# Fitting a nanobody to a helix of a single-stranded DNA-binding protein

A phenylalanine at the start of a helix marked this site on the single-stranded DNA-binding protein of a Bacteroidota bacterium. Its ring offered a hydrophobic surface, and its backbone offered hydrogen bonding. All structures and outcomes described here were predicted by computer, and no binding was measured.

Target sequence: MRGVNKVILMGNVGSDPEIQTLEGGIKLAKFRLATTEGIKDKNGNRITEWHNIVAWRFLGEFCLKYVHKGDLVFIEGRLRTHSWNDANNNKHYKTEVIADTVNIHSKKESPRNNSETSITASVEAPVEPGSSDQSDDLPF

Starting nanobody: QVQLVESGGGLVQAGGSLRLSCAASGFTISIYVMAWYRQAPGKEREWVAAIFARYGWTKYADSVKGRFTISRDNAKNTVYLQMNSLKPEDTAVYYCYVEARRDYWGQGTQVTVSA

Backbone model:
Amino acid sequence: MRGVNKVILMGNVGSDPEIQTLEGGIKLAKFRLATTEGIKDKNGNRITEWHNIVAWRFLGEFCLKYVHKGDLVFIEGRLRTHSWNDANNNKHYKTEVIADTVNIHSKKESPRNNSETSITASVEAPVEPGSSDQSDDLPF
Amino acid sequence: QVQLVESGGGLVQAGGSLRLSCAASGFTISIYVMAWYRQAPGKEREWVAAIFARYGWTKYADSVKGRFTISRDNAKNTVYLQMNSLKPEDTAVYYCYVEARRDYWGQGTQVTVSA
């Protein structure tokens, strides 16, 4: 390996992930992640940096199902920059973080049932009898 | 260095069962998506099953759903594929794969299902 390309982020998801399907049926999940800097500007406001997150294939399918707006997530990945020319032949660049791992720190107030270490951002956890079936037994 | 080593393949009669193992080294499987693929003679490699070990998320190709079960043992850094109700169509070389920055594949293990 020649050099290091590693990104580590922890921040809040800006909107639910969007799907992109490439030719050949390969799926991507895309979402934006906000990280707030410790440094304040001259007005006392913290600077928020937005990151374009891309997750491929099965990690992408996981993100589409379990990552939601507002979630606190930890991302490890790598930078990928691509470029194109617009109709006026001006060159543009977009840098994305290609996720290698995603760890979700749910924003749910989860004193509720700690289920099975509930690492599964789970698919259809059984609901309590007599309650709405909207309960979800997430681990954190 | 990342390595994936498959084992457990062999010859089995139709309707039988086999359990494949994939021992991983050079990384911790629990934070990645791991998968099984297979390649029959003269065909392209096709996906079989995937697991995200941290979350217990699993997904299966339609052709194996209900017959195959992917699982893991994080303490042994190992992924398994339990294959039940095997059919001759399941005959292939089975490969372990990790979804990461680059494609990492095991050497493959042969599964042969006789009629």

Numbering runs sequentially along each chain, without an antibody scheme. The phenylalanine, target Phe58, lay against binder Trp47, Ala50, Trp57 and Glu99. The binder's CDR2 loop covered the helix, and all three CDRs reached neighbouring strands. Each candidate was made from and compared with the working design, the best so far.

## CDR2 along the helix

The first candidate combined Y55I and K59Y. Binder Tyr55 had rested on target Phe62 and hydrogen-bonded to Asn103 and the Ile104 backbone, while binder Lys59 had formed a salt bridge with target Glu61. Predicted affinity fell sharply, and no reliable pose emerged. Isoleucine lacks the hydroxyl and tyrosine the charge, so either loss could have been responsible.

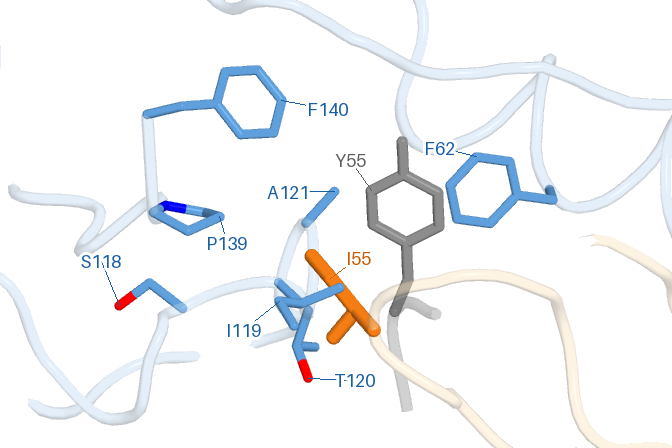
Y55I overlaid on the earlier pose near target Phe62, with the old side chain gray, the new one orange and target residues blue. Dashes in these pictures mark polar contacts in a single prediction; some don't hold up in repeat predictions, and the text doesn't count them.

Next came F52M with Y55L. Binder Phe52 had touched target Leu59 and Phe62, sharing the latter with binder Tyr55. The modelled interaction became much weaker. The nanobody could not be placed with confidence, perhaps because flexible aliphatic chains replaced two flat rings poorly.

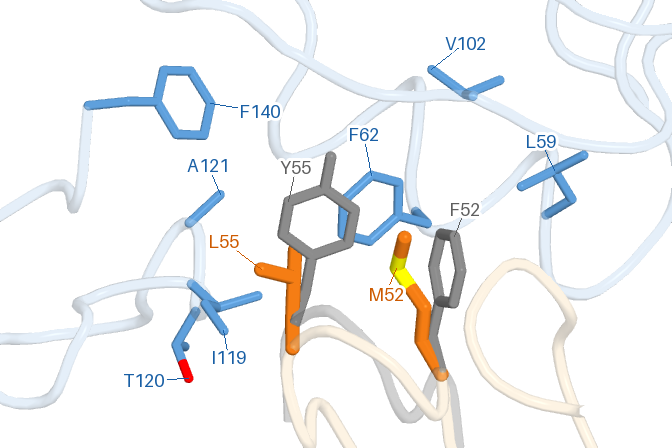
F52M and Y55L overlaid on the earlier pose beside target Leu59 and Phe62.

## CDR3 at the start of the helix

E99F and R101D changed two CDR3 residues. Binder Glu99 had hydrogen-bonded to the backbone of target Phe58 and Leu59, and binder Arg101 had lain against target Arg78 while its backbone bonded to target Asp100. This candidate was predicted to bind far more weakly, with no dependable pose. Phenylalanine cannot satisfy the exposed amides at a helix start, and the new aspartate may have repelled target Asp100.

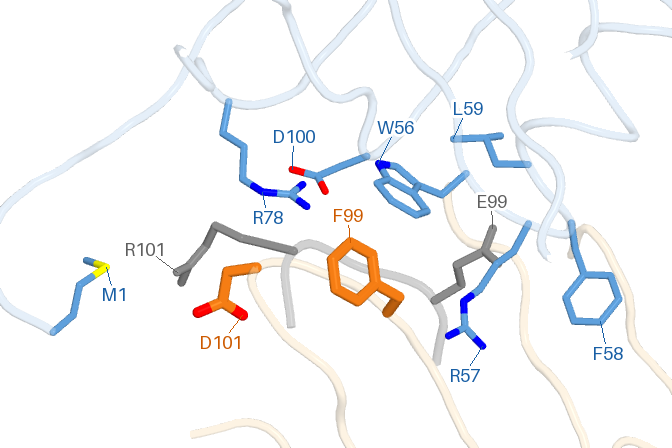
E99F and R101D overlaid on the earlier pose near target Phe58, Leu59, Arg78 and Asp100.

The fourth candidate paired Y55L with E99R, altering the binder's links to target Asn103 and Ile104 and to the helix backbone. A large fall in predicted affinity followed, and the pose was unresolved. Both sets of hydrogen bonds were probably lost, since a leucine side chain forms none and arginine is a donor where the amides need an acceptor.

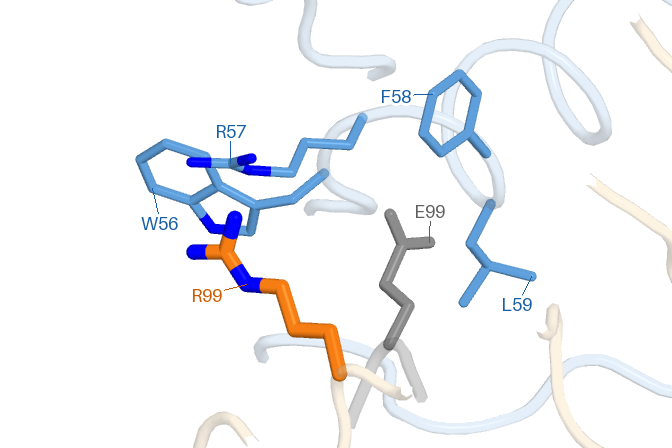
E99R overlaid on the earlier pose beside target Trp56, Arg57, Phe58 and Leu59.

## CDR1 and CDR2 across helix and strand

V33I in CDR1 came with G56A in CDR2. Binder Val33 had contacted target Leu59, whereas Gly56 had no lasting partner. The modelled interaction got weaker. In a different pose, binder Ile33 met target Phe58 and Ala56 still had no steady contact. Either extra bulk or a less flexible loop may have moved the nanobody.

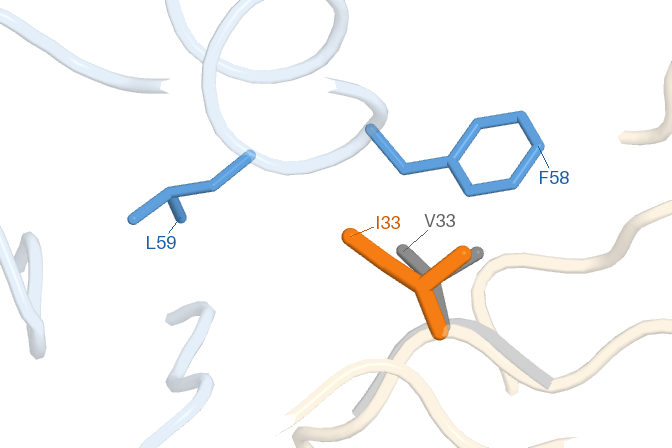
V33I near target Phe58 and Leu59, with the old binder overlaid on the new pose.

Another candidate carried R54F and A100K. Binder Arg54 had leaned on target Asn103, and Ala100 in CDR3 had grazed target Arg78 and Asp100. Predicted affinity dropped steeply, leaving no trustworthy pose. A phenyl ring may have suited the polar asparagine poorly, or lysine may have brought unwanted bulk and charge toward target Arg78.

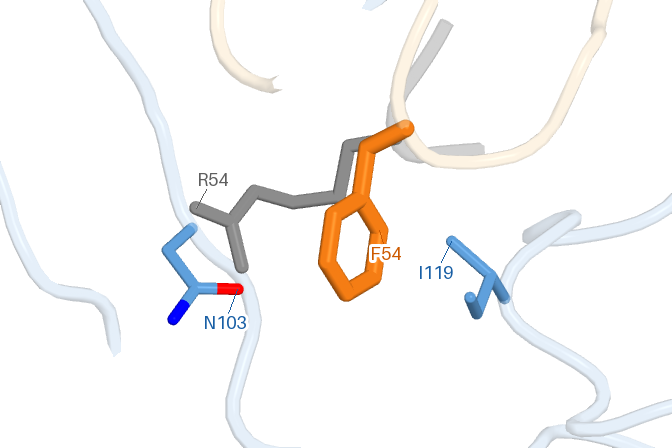
R54F overlaid on the earlier pose near target Asn103 and Ile119.

I29L, V33A and R54G were tried together. Binder Ile29 in CDR1 had made no consistent contact, while Val33 and Arg54 had touched target Leu59 and Asn103, respectively. The result was a far weaker modelled interaction with no settled placement. The two shortened side chains plausibly left gaps against helix and strand.

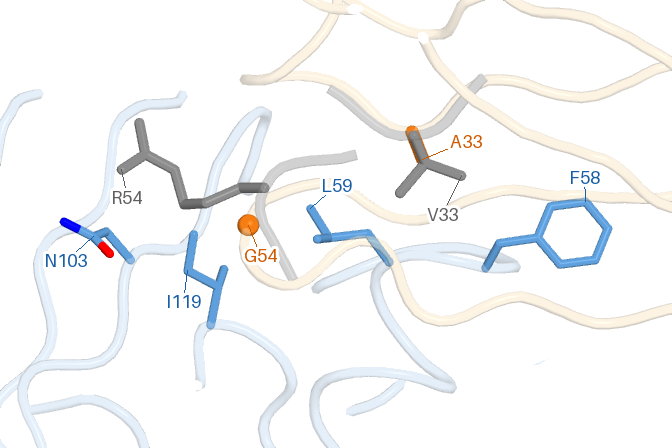
R54G and V33A overlaid on the earlier pose near target Phe58, Leu59 and Asn103.

F52W and Y55W enlarged two binder rings that had met target Phe62. The nanobody was predicted to bind much more weakly and had no credible pose. Aromatic character alone seemed insufficient: the indoles may have crowded the helix, and neither offered tyrosine's hydroxyl.

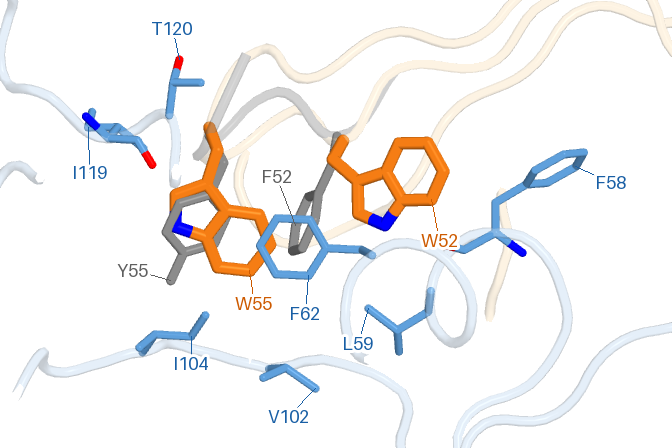
F52W and Y55W overlaid on the earlier pose around target Leu59, Phe62 and Ile104.

The ninth candidate, still made from the starting nanobody, introduced I31P and G56K. Binder Ile31 in CDR1 had only brushed target Thr101, and Gly56 had no regular contact. Predicted affinity rose, and this became the working design. In a shifted pose, binder Pro31 sat against target Thr101 and made a backbone hydrogen bond to it, while binder Trp57 gained contact with target Glu61. Binder Lys56 scarcely reached target Ser132. Proline may have stiffened CDR1 usefully, although the two mutations were not separated.

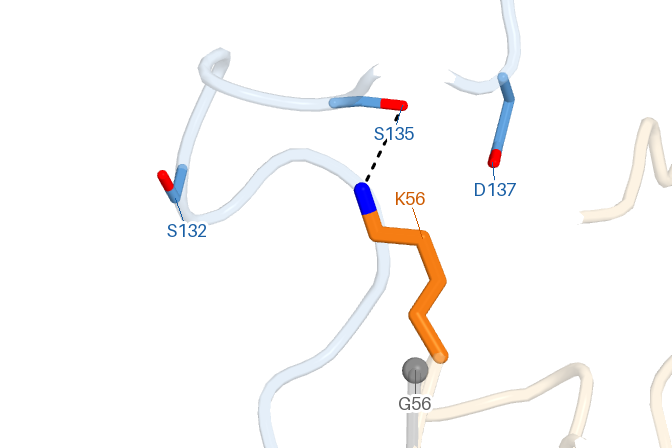
G56K near target Ser132, Ser135 and Asp137, with the old binder overlaid on the new pose.

## Polar contacts around the helix

R54Q and E99Q replaced two charges with amides. Binder Arg54 had touched target Asn103, and Glu99 had lain against target Arg57 and Phe58 while bonding to the helix backbone. Predicted affinity fell a long way. Yet binder Gln54 hydrogen-bonded to target Asn103, and Gln99 added a bond to the target Trp56 backbone. The shifted pose brought other gains but cost binder Pro31 its hydrogen bond, Tyr32 its contact with target Asp100, and Trp57 its contact with target Glu61. These mixed changes did not clearly explain so large a fall.

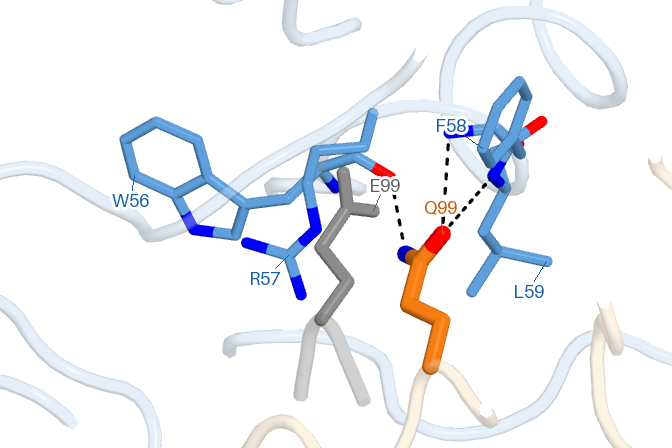
E99Q beside target Trp56, Arg57, Phe58 and Leu59.

Y55F and Y97I followed. Binder Tyr55 had hydrogen-bonded to target Asn103 and Ile104, and Tyr97 in CDR3 had skimmed target Arg57. The modelled interaction was about as strong as before, so the working design stayed. Binder Phe55 nestled among target Phe62, Asn103, Pro139 and Phe140. As the pose shifted, binder Glu99 lost its helix bonds, but Arg54 bonded to target Thr101 and binder Arg102 met target Arg57. New contacts may have offset the losses, suggesting that the ring at binder position 55 mattered more than its hydroxyl.

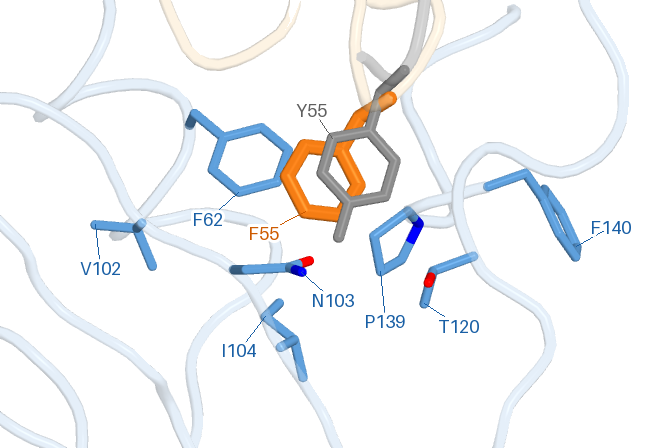
Y55F among target Phe62, Asn103, Pro139 and Phe140, with the old binder overlaid on the new pose.

The twelfth candidate joined F52H to E99Q. Binder Phe52 had covered target Leu59 and Phe62, with Glu99 holding the start of the helix. It was predicted to bind more tightly, and both mutations were kept. Binder His52 retained the target Phe62 contact, while Gln99 bonded to the backbone of target Trp56, Phe58 and Leu59. With a shift in pose, binder Arg54 bonded to target Asn103 and Tyr55 reached target Tyr66 and Ile104, though binder Pro31 lost its bond and packing on target Asp100 diminished.

Glutamine both donates and accepts hydrogen bonds, which may suit this backbone. However, it had made the same bonds alongside R54Q, so the opposite outcomes probably depended on the accompanying mutation.

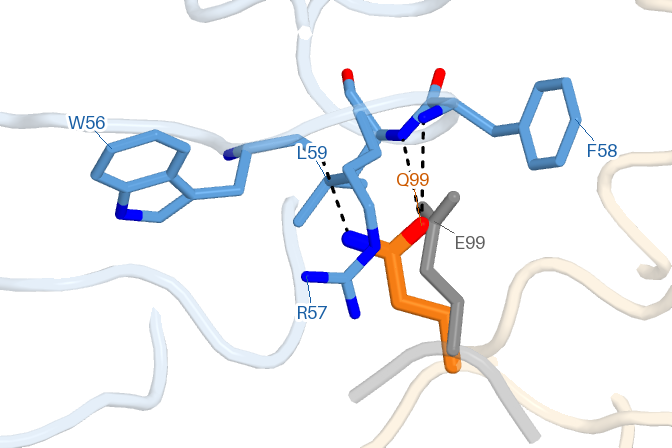
E99Q with target Trp56, Arg57, Phe58 and Leu59.

## The hydrophobic centre and its rim

V33I, Y97F and A100S came together. Binder Val33 had by now contacted target Phe58 and Leu59, Tyr97 had hydrogen-bonded to target Arg57, and Ala100 had grazed target Asp100. The modelled interaction grew stronger, and all three entered the working design. The pose shifted, with binder Ile33 keeping both partners and Phe97 and Ser100 only brushing theirs. Binder Arg101 lost a bond to the target Gly77 backbone, so the contacts offered no clear reason for the gain. Isoleucine may have filled space better, but the earlier decline with V33I and G56A suggested that any benefit depended on context.

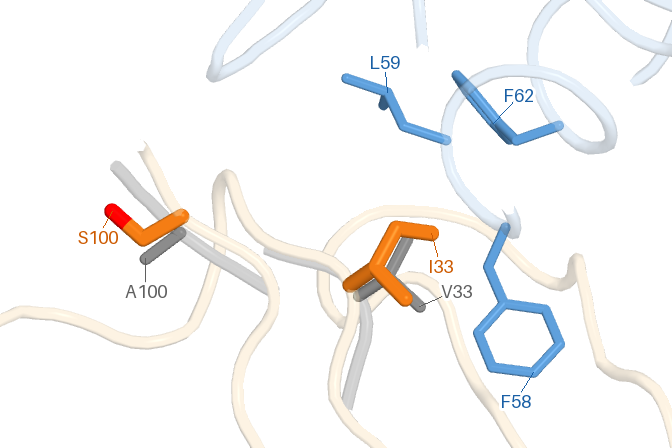
V33I and A100S with target Phe58, Leu59 and Phe62.

S100V and R101K altered adjacent CDR3 residues. Binder Ser100 had lightly touched target Asp100, while Arg101 had contacted target Arg78 and bonded to target Asp100 and the Asn5 backbone. Predicted affinity fell heavily. In the shifted pose, binder Lys101 kept only the target Arg78 contact, and Val100 skimmed target Arg57 and Asp100. Lysine probably lacked the reach and geometry of arginine's guanidinium group, although branched valine may also have distorted the loop.

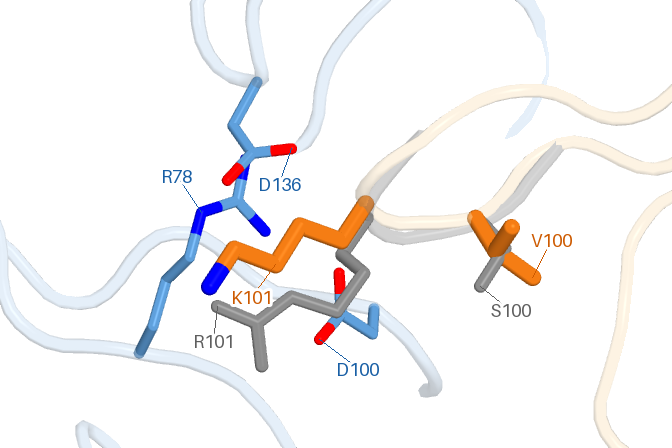
R101K and S100V near target Arg78 and Asp100, with the old binder overlaid on the new pose.

P31M was combined with D103Y. Binder Pro31 had rested on target Thr101, and Asp103 in CDR3 had formed a salt bridge with target Arg57. This candidate was predicted to bind more weakly. Binder Met31 hardly reached the threonine. Binder Tyr103 lay against target Arg57 and hydrogen-bonded to it, while Gln99 lost contact with that arginine. Looser CDR1 packing or the missing charge pair could have accounted for the decline.

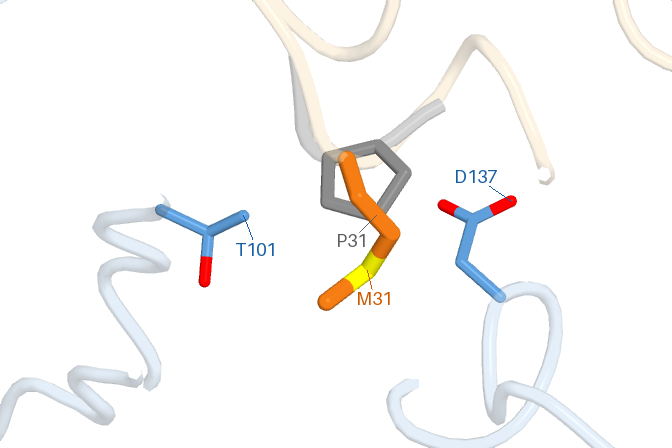
P31M near target Thr101 and Asp137, with the old binder overlaid on the new pose.

## The whole interface

The best design was the thirteenth candidate, carrying I31P, V33I, F52H, G56K, Y97F, E99Q and A100S. It was predicted to bind far more tightly than the starting nanobody, with a confidently modelled interface.

Its sequence: QVQLVESGGGLVQAGGSLRLSCAASGFTISPYIMAWYRQAPGKEREWVAAIHARYKWTKYADSVKGRFTISRDNAKNTVYLQMNSLKPEDTAVYYCFVQSRRDYWGQGTQVTVSA

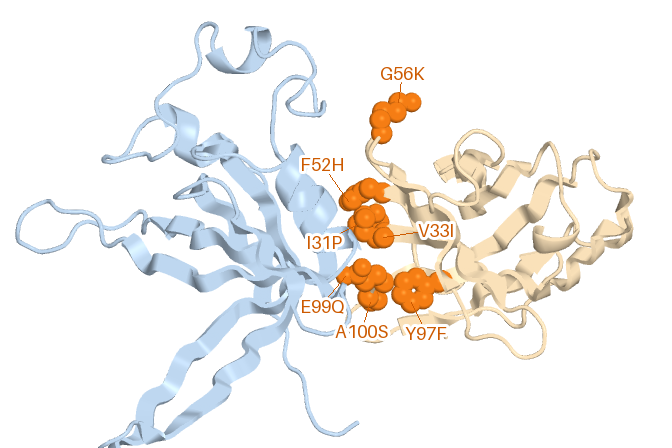
The final complex, with the target pale blue, the binder pale orange and side chains that differ from the start shown as orange spheres.

The predictions favored hydrophobic cover for target Phe58, Leu59 and Phe62, supplied by binder Ile33, Trp47, Ala50 and Trp57 and by single rings at positions 52 and 55. At the start of the helix they favored a hydrogen-bond acceptor at binder position 99, in the best design a glutamine accompanied by His52. Around the rim, that design placed binder Pro31 and Tyr32 on target Thr101, binder Arg54 on target Asn103, and binder Arg101 among target Asn5, Arg78 and Asp100. Binder Lys59 and Asp103 supplied opposite charges for target Glu61 and Arg57.

The predictions disfavored candidates with aliphatic residues or tryptophan at binder positions 52 and 55, phenylalanine or arginine at 99, replacements for Arg54 or Arg101, or the loss of either salt bridge. Because every candidate carried several mutations, these preferences remained inferences from combinations.